# Fitting a nanobody to the strands of a lipoprotein

An exposed phenylalanine sits on a β-strand of the target, a lipoprotein, with the nanobody's loops gathered around it. The target sequence may represent just one domain.

Target: MKVNFIYRIFKILFLSVLFFSCSSDLDFDQTKDLKLEPVFVTNLAYFNVPATQLANSGGGQVLFDEQFFDAFKEKFFRDNLIKAELDFEIENTIIRDFTVEILLLDANGQILETDSYSVPAYSGNSNVIKYPTEVFENQRLELLKKTAKLAFFVRMAPGPALDQNSTGSLKLRSGATAYMEIE

Starting nanobody: DVQLVESGGGLVQAGGSLRLSCAASGFTFNEYAMYWGRQAPGKGREWVSGILSGSGYTAYASSVKGRFTISRDNAKNTLYLQMNNLKPEDTALYYCARGSSGGFNTVNDPNAHWGQGTQVTVSS

The two are predicted to dock like this:
Amino acid sequence: MKVNFIYRIFKILFLSVLFFSCSSDLDFDQTKDLKLEPVFVTNLAYFNVPATQLANSGGGQVLFDEQFFDAFKEKFFRDNLIKAELDFEIENTIIRDFTVEILLLDANGQILETDSYSVPAYSGNSNVIKYPTEVFENQRLELLKKTAKLAFFVRMAPGPALDQNSTGSLKLRSGATAYMEIE
Amino acid sequence: DVQLVESGGGLVQAGGSLRLSCAASGFTFNEYAMYWGRQAPGKGREWVSGILSGSGYTAYASSVKGRFTISRDNAKNTLYLQMNNLKPEDTALYYCARGSSGGFNTVNDPNAHWGQGTQVTVSS
Repeated sequence: MKVNFIYRIFKILFLSVLFFSCSSDLDFDQTKDLKLEPVFVTNLAYFNVPATQLANSGGGQVLFDEQFFDAFKEKFFRDNLIKAELDFEIENTIIRDFTVEILLLDANGQILETDSYSVPAYSGNSNVIKYPTEVFENQRLELLKKTAKLAFFVRMAPGPALDQNSTGSLKLRSGATAYMEIE
Repeated sequence: DVQLVESGGGLVQAGGSLRLSCAASGFTFNEYAMYWGRQAPGKGREWVSGILSGSGYTAYASSVKGRFTISRDNAKNTLYLQMNNLKPEDTALYYCARGSSGGFNTVNDPNAHWGQGTQVTVSS
């Protein structure tokens, strides 16, 4: 009886694999009419600001960074891109609130879009905040296609003083998902 | 080689003004964010102001906001800091730095590129 149950489980797992393998509408006999819808995932930007960089630095801290955004450098990607998603995660282990602004800049450094994220102070348990996905379609996607750089502005809210014994860091990780249609 | 050469420092009375310059060479200046830092005697390095590579978007430490103005001339590969209403606490060695990908506050980054600085002394 138990052996038959294990055998049934293996059958279900095997069938599940077959369904994943057959989820594509692709037919090689009809490749001339094929629309390919590949999905690409890549890392974007990263930063790590330790609390000690905020100590002894003259208060009111506004920190910034610029990073090249090469994801759509190639014309092939720009021409076939139908949708993109940007995902941002922030982990704050510093006992201060922050605001993080992310700016999309064109090749001339003009601001195309600004997105703002609130970051709560560390409260004793590490918490990675995954922000809602930024979806780029239609008009918003055209702004992303023009983007050549990301800029990051970090503002520390008023609160307890930091010093050289302060611990923790503010970390940002990000990724992009590109949805393409190739004919 | 990246080179950053600051100038325009000096002695000034409180309430006075100075304009600092930073001549940049050895890299494509208009592709990088630039910033000013300062270090007072016996204290750590302090981020003062920054400017994005092309938009003219600027940011300031709260201690200087409203008194200092950062600017850049990409055609001359030069960064500027206009300092008005100077206070004795603004006394420091001022240095420019090139921003870097993947890091903040490049004044504390051991891989950062910065100049030798220009001394600003504000007397009461």

Every structure and binding outcome here is computed, not measured. Numbering runs sequentially along each chain, without an antibody scheme.

That phenylalanine is target F64, and binder A33, Y35, W47, L52 and F104 all rest against it. CDR2 reaches across to target F153 and hydrogen-bonds to E66 and K149, while the CDR3 backbone meets target D65.

## Step 1: Y57M+S100H

In CDR2, Y57 lies against target L103, I111 and F153; in CDR3, S100 grazes target D65 and E66. The variant is expected to be a much weaker binder than the start, and has no reliable pose. Methionine may cover that patch less well than a flat ring, though the histidine could equally be responsible.

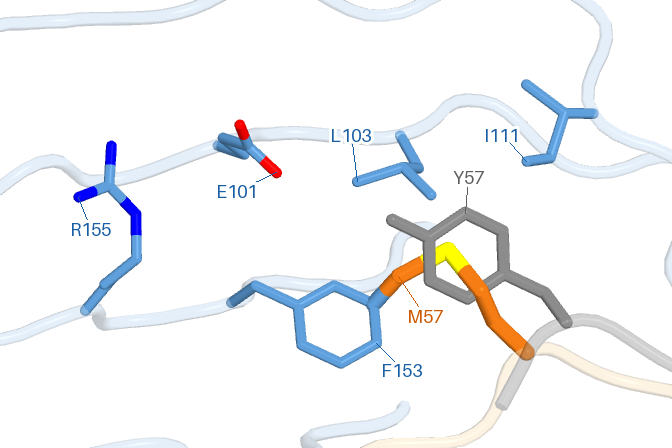
Y57M, with the old side chain gray, the new one orange, and target residues including L103, I111 and F153 blue. Each close-up shows one of several predicted models, with close polar atoms joined by dashes; some don't hold up in repeat predictions, and the text doesn't count them.

## Step 2: S53R+G102W

Binder S53 hydrogen-bonds to target E66 and K149, and the G102 backbone to target D65. By the model, this pair is far less likely to bind than the start. No convincing complex emerges, plausibly because bulky side chains cannot fit where small residues make close polar contacts.

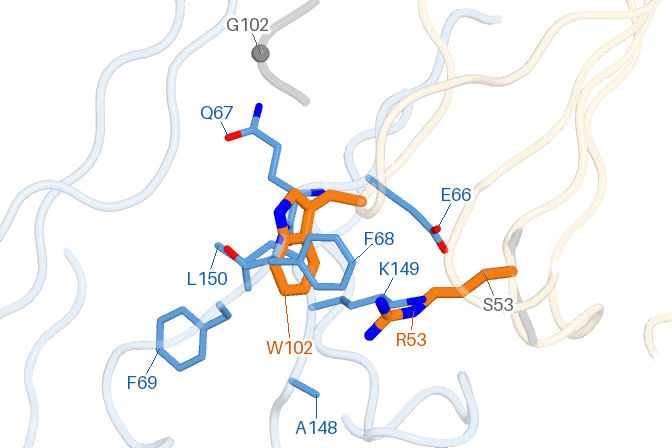
S53R+G102W laid onto the earlier pose, near target E66, F68 and K149.

## Step 3: I51L+F104R

Binder I51 only brushes target F64, whereas F104 nestles among target F47, V49, L63, F152 and V154. A weaker binder than the start is expected, and its placement is uncertain. I suspect the arginine, which would bring a charge into a hydrophobic pocket.

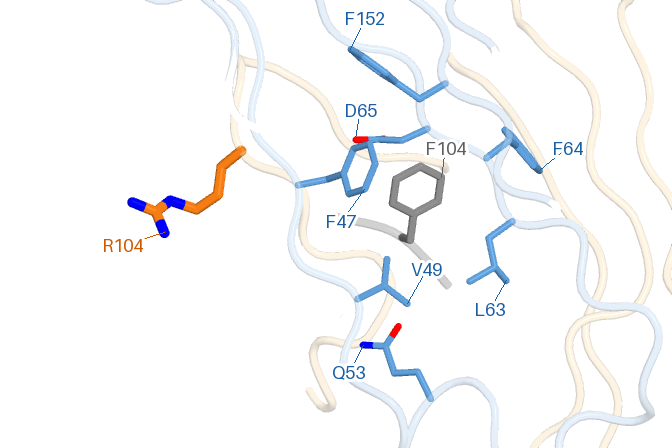
F104R laid onto the earlier pose, among target F47, V49 and L63.

## Step 4: G99R+S101P

In CDR3, G99 makes no consistent contact and S101 skims target D65, E66 and Q67. Predicted binding is essentially unchanged, so the start stays. R99 just reaches target F64 and P101 grazes D65 and E66, apparently too lightly to matter.

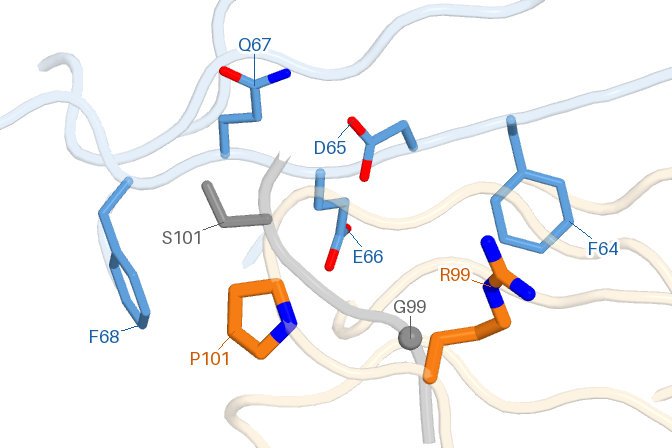
G99R+S101P beside the target stretch from F64 to F68.

## Step 5: G102S+N105L

Binder G102 makes its backbone bond to target D65, and N105 lightly touches target L63. The model rates the variant less likely to bind than the start, without settling on a pose. The loop may need glycine's backbone freedom, asparagine's polar group, or both.

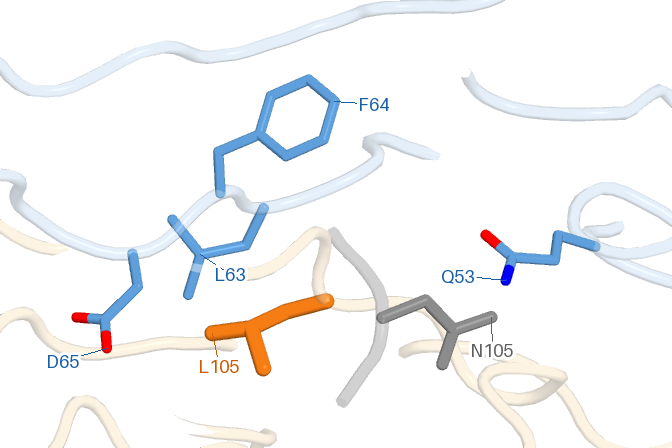
N105L near target Q53, L63 and F64.

## Step 6: S53W+G54Y

Binder S53 bonds to target E66 and K149, while G54 skirts the target loop at N108 and G109. The result is expected to be a far weaker binder than the start. With no dependable pose, I can only infer that the rings crowd this turn and sacrifice serine's hydrogen bonds.

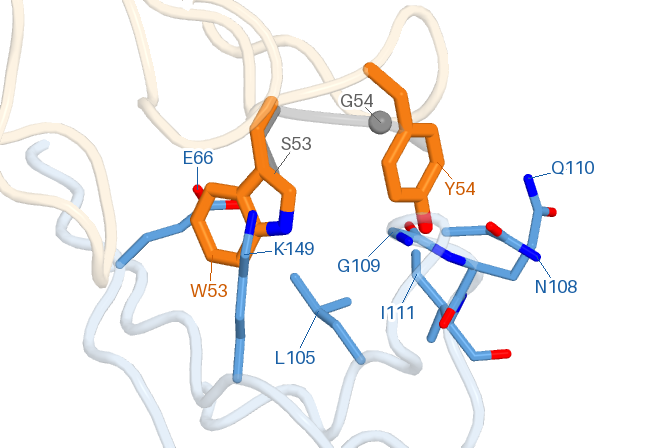
S53W+G54Y laid onto the earlier pose, near target E66, G109 and K149.

## Step 7: M34L+L52F

M34 in CDR1 has a glancing contact with target F64; binder L52 sits against target F64, E66, L105, A151 and F153. This variant is about as likely to bind as the start, by the model, and is not kept. L34 remains peripheral, and F52 keeps leucine's partners except L105. The patch seems to accept either hydrophobic side chain.

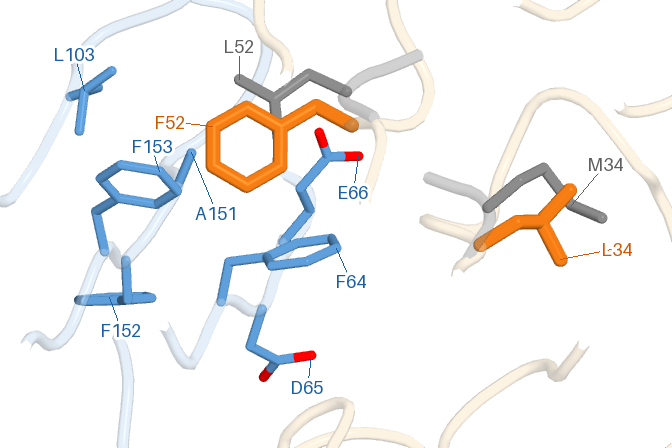
M34L+L52F with target F64, A151 and F153.

## Step 8: Y32F+G99I

Y32 in CDR1 brushes target E66, and binder G99 has no steady partner. The pair is expected to make a much stronger binder, and becomes the best design so far.

F32 stays marginal, but I99 now presses against target F64. Farther along CDR3, N105 gains a hydrogen bond to the target V62 backbone, and T106 meets target Q53. Isoleucine probably fills a gap and settles the loop, although its contribution is not separated from that of Y32F.

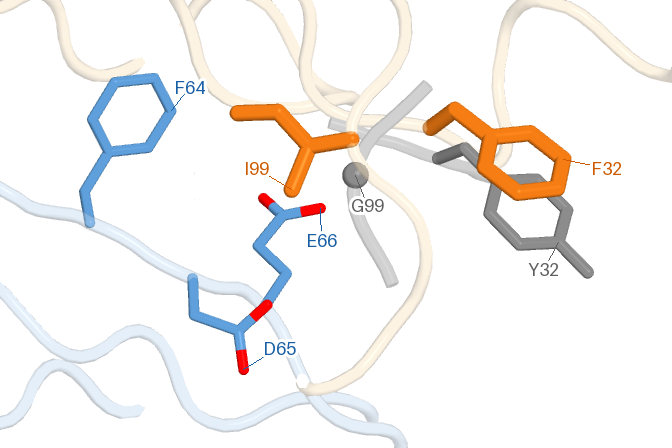
Y32F+G99I beside target F64, D65 and E66.

## Step 9: L52D+G56Q

Binder L52 contacts target F64, E66, A151 and F153, and G56 grazes target G109. Against the best design so far, the model finds binding far less likely and offers no trustworthy pose. Aspartate would put a negative charge on a greasy surface beside target E66, a likely penalty, though glutamine may contribute.

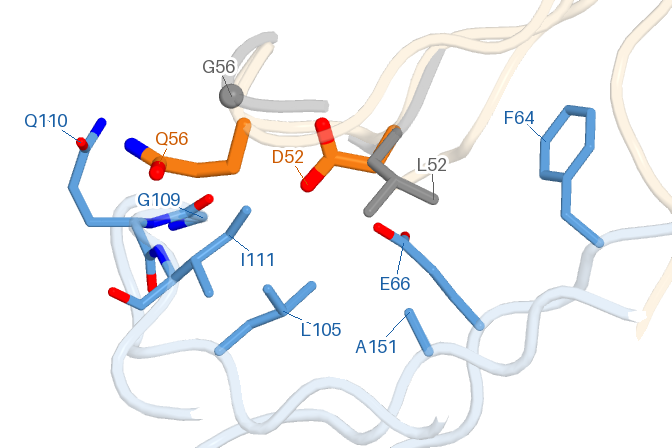
L52D+G56Q laid onto the earlier pose, near target F64, E66 and G109.

## Step 10: E31D+N105I

Binder E31 skims target E66 and K149. Binder N105 by now hydrogen-bonds to the target backbone at V62 and F64 and leans on L63 and F64. The expectation is a much weaker binder than the step 8 design.

D31 loses steady contact. I105 keeps its packing and main-chain bond with target F64, but the side-chain hydrogen bonds disappear, as does the bond from binder G102 to target D65. Binder T106 picks up target L63, which apparently cannot make up for the missing amide.

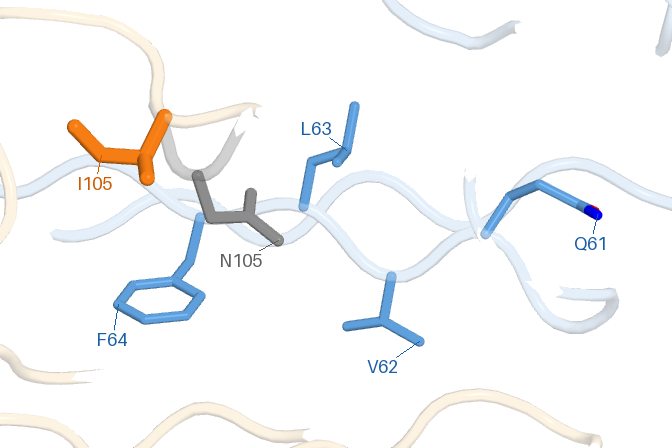
N105I alongside target V62, L63 and F64.

## Step 11: I99V+N105T

Binder I99 rests on target F64, and N105 grips that strand's backbone. By the model, the variant is less likely to bind than the step 8 design. Both replacements only graze F64, and binder G102 loses its bond to target D65, although binder A33 gains one to target E66. The new side chains are probably too short, so polarity alone may not suffice at 105.

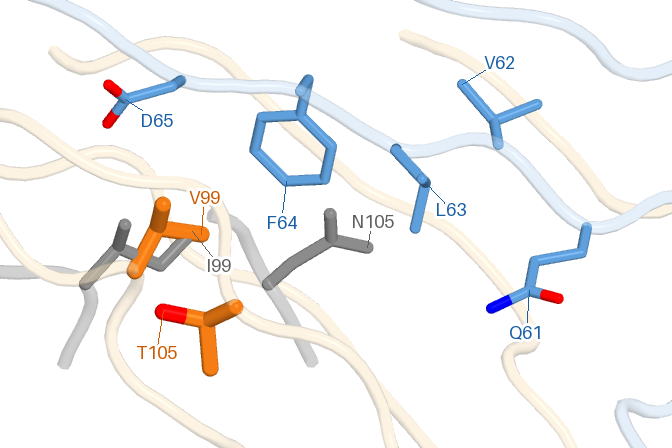
I99V+N105T near target V62, F64 and D65.

## Step 12: E31T+S101K

Both binder residues are peripheral, E31 near target E66 and K149, S101 near target D65 through Q67. This is expected to be a weaker binder, so the step 8 design stands. T31 has no steady contact, K101 brushes target F68, and binder N105 loses its main-chain bond to target F64. Lysine may shift the loop, but the local contacts explain little.

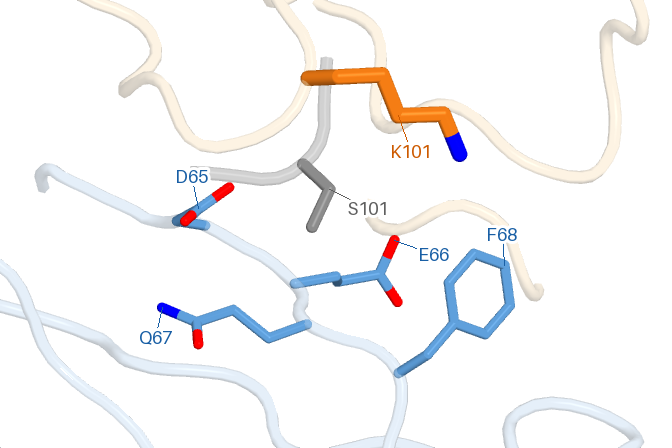
S101K beside target E66, Q67 and F68.

## Step 13: Y57W+S101P

Binder Y57 covers target L103, I111 and F153 and hydrogen-bonds to R155; S101 still skims target D65 through Q67. The model makes this variant more likely to bind, and both mutations carry forward.

W57 retains only target F153, while P101 settles against target Q67. Since position 57 loses contacts, proline's packing and stiffness are a tempting explanation. Yet S101P brought no net gain alongside G99R, so any benefit may depend on its neighbors.

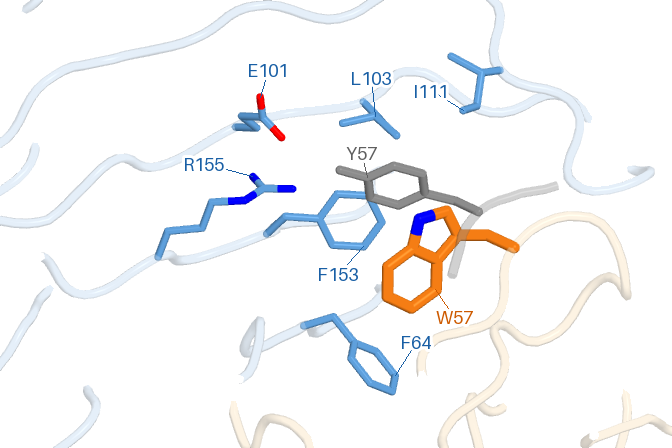
Y57W with target L103, I111, F153 and R155.

## Step 14: G56S+W57R

Binder G56 has no consistent contact, and W57 lies on target F153. A stronger binder than the step 13 design is expected, making this the best design so far.

S56 hydrogen-bonds to the target G109 backbone and touches I111. R57 forms a salt bridge with target E101 while lying across L103 and F153, and the binder G54 backbone gains a bond to target Q110. Together these seem to outweigh the nearby positive charge of target R155 and some lost contacts: binder L52 with target F64, binder F104 with target V154, and binder N108 with the target A55 backbone.

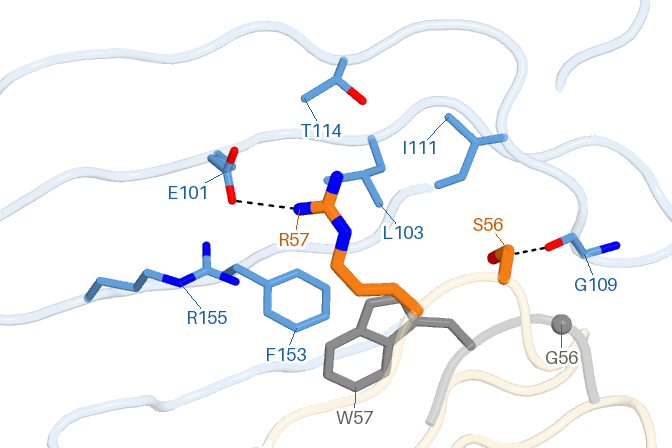
G56S+W57R among target E101, G109, I111, F153 and R155.

## Step 15: Y35E+S56M

Y35 in CDR1 now only grazes target F64, while binder S56 bonds to target G109 and contacts I111. This pair is less likely to bind than the step 14 design, by the model, and is dropped.

E35 finds no steady partner, and M56 lies against target Q110 and I111 without serine's hydrogen bond. Binder G54 and T106 lose their bonds to target Q110 and Q53, although binder F104 regains target F152 and V154. Packing may be a poor exchange for those bonds, and a charge near target F64 could also cost something.

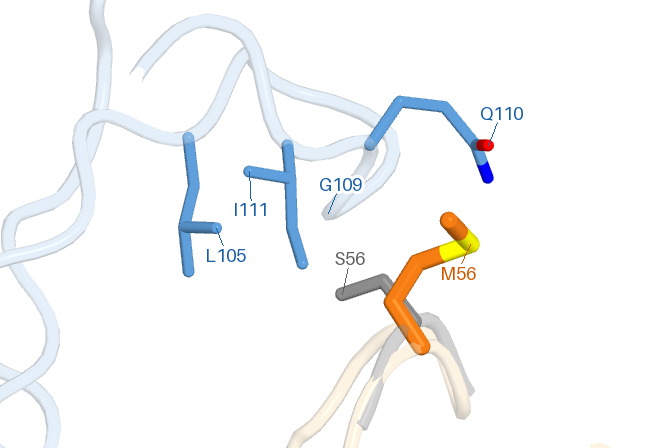
S56M beside target L105, G109, Q110 and I111.

## The design with Y32F+G56S+Y57R+G99I+S101P

The best design overall comes from step 14. It has a confidently predicted interface and is expected to be a much stronger binder than the start.

Final nanobody: DVQLVESGGGLVQAGGSLRLSCAASGFTFNEFAMYWGRQAPGKGREWVSGILSGSSRTAYASSVKGRFTISRDNAKNTLYLQMNNLKPEDTALYYCARISPGGFNTVNDPNAHWGQGTQVTVSS

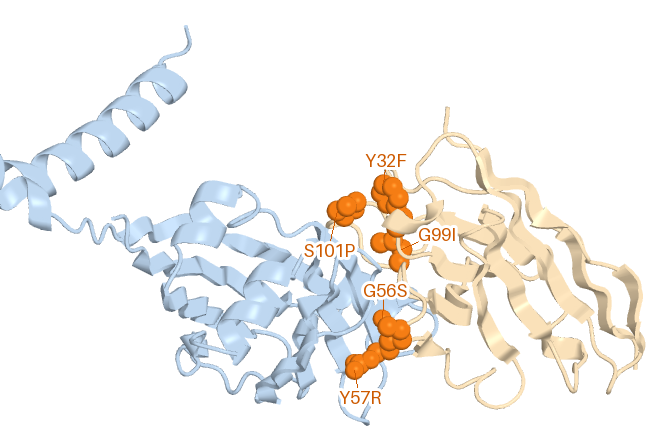
The final complex, with the target pale blue, the binder pale orange, and side chains that differ from the start as orange spheres.

## What this target wants from a binder

The predictions favor hydrophobic cover over the target's strands, bordered by close hydrogen bonds. Because mutations came in pairs, the preferences at single positions remain inferences.

For the cover, they favor binder W47 and I99 against target F64, leucine or phenylalanine at binder 52 over target A151 and F153, and binder F104 in the pocket of target F47, V49 and L63.

Around it, they favor small or precisely fitting polar residues. In CDR3, G102 approaches target D65 and the N105 amide engages the target backbone at V62 and F64, with P101 accommodated beside target Q67. In CDR2, S53 pairs with target E66 and K149, G54 and S56 follow the target loop at G109 and Q110, and R57 combines packing on target F153 with a salt bridge to E101.

They disfavor charges at binder 52 and 104, and possibly 35; bulk at 53, 54 and 102; and replacing the hydrogen-bonding side chains at 56 and 105 with ones that can only pack.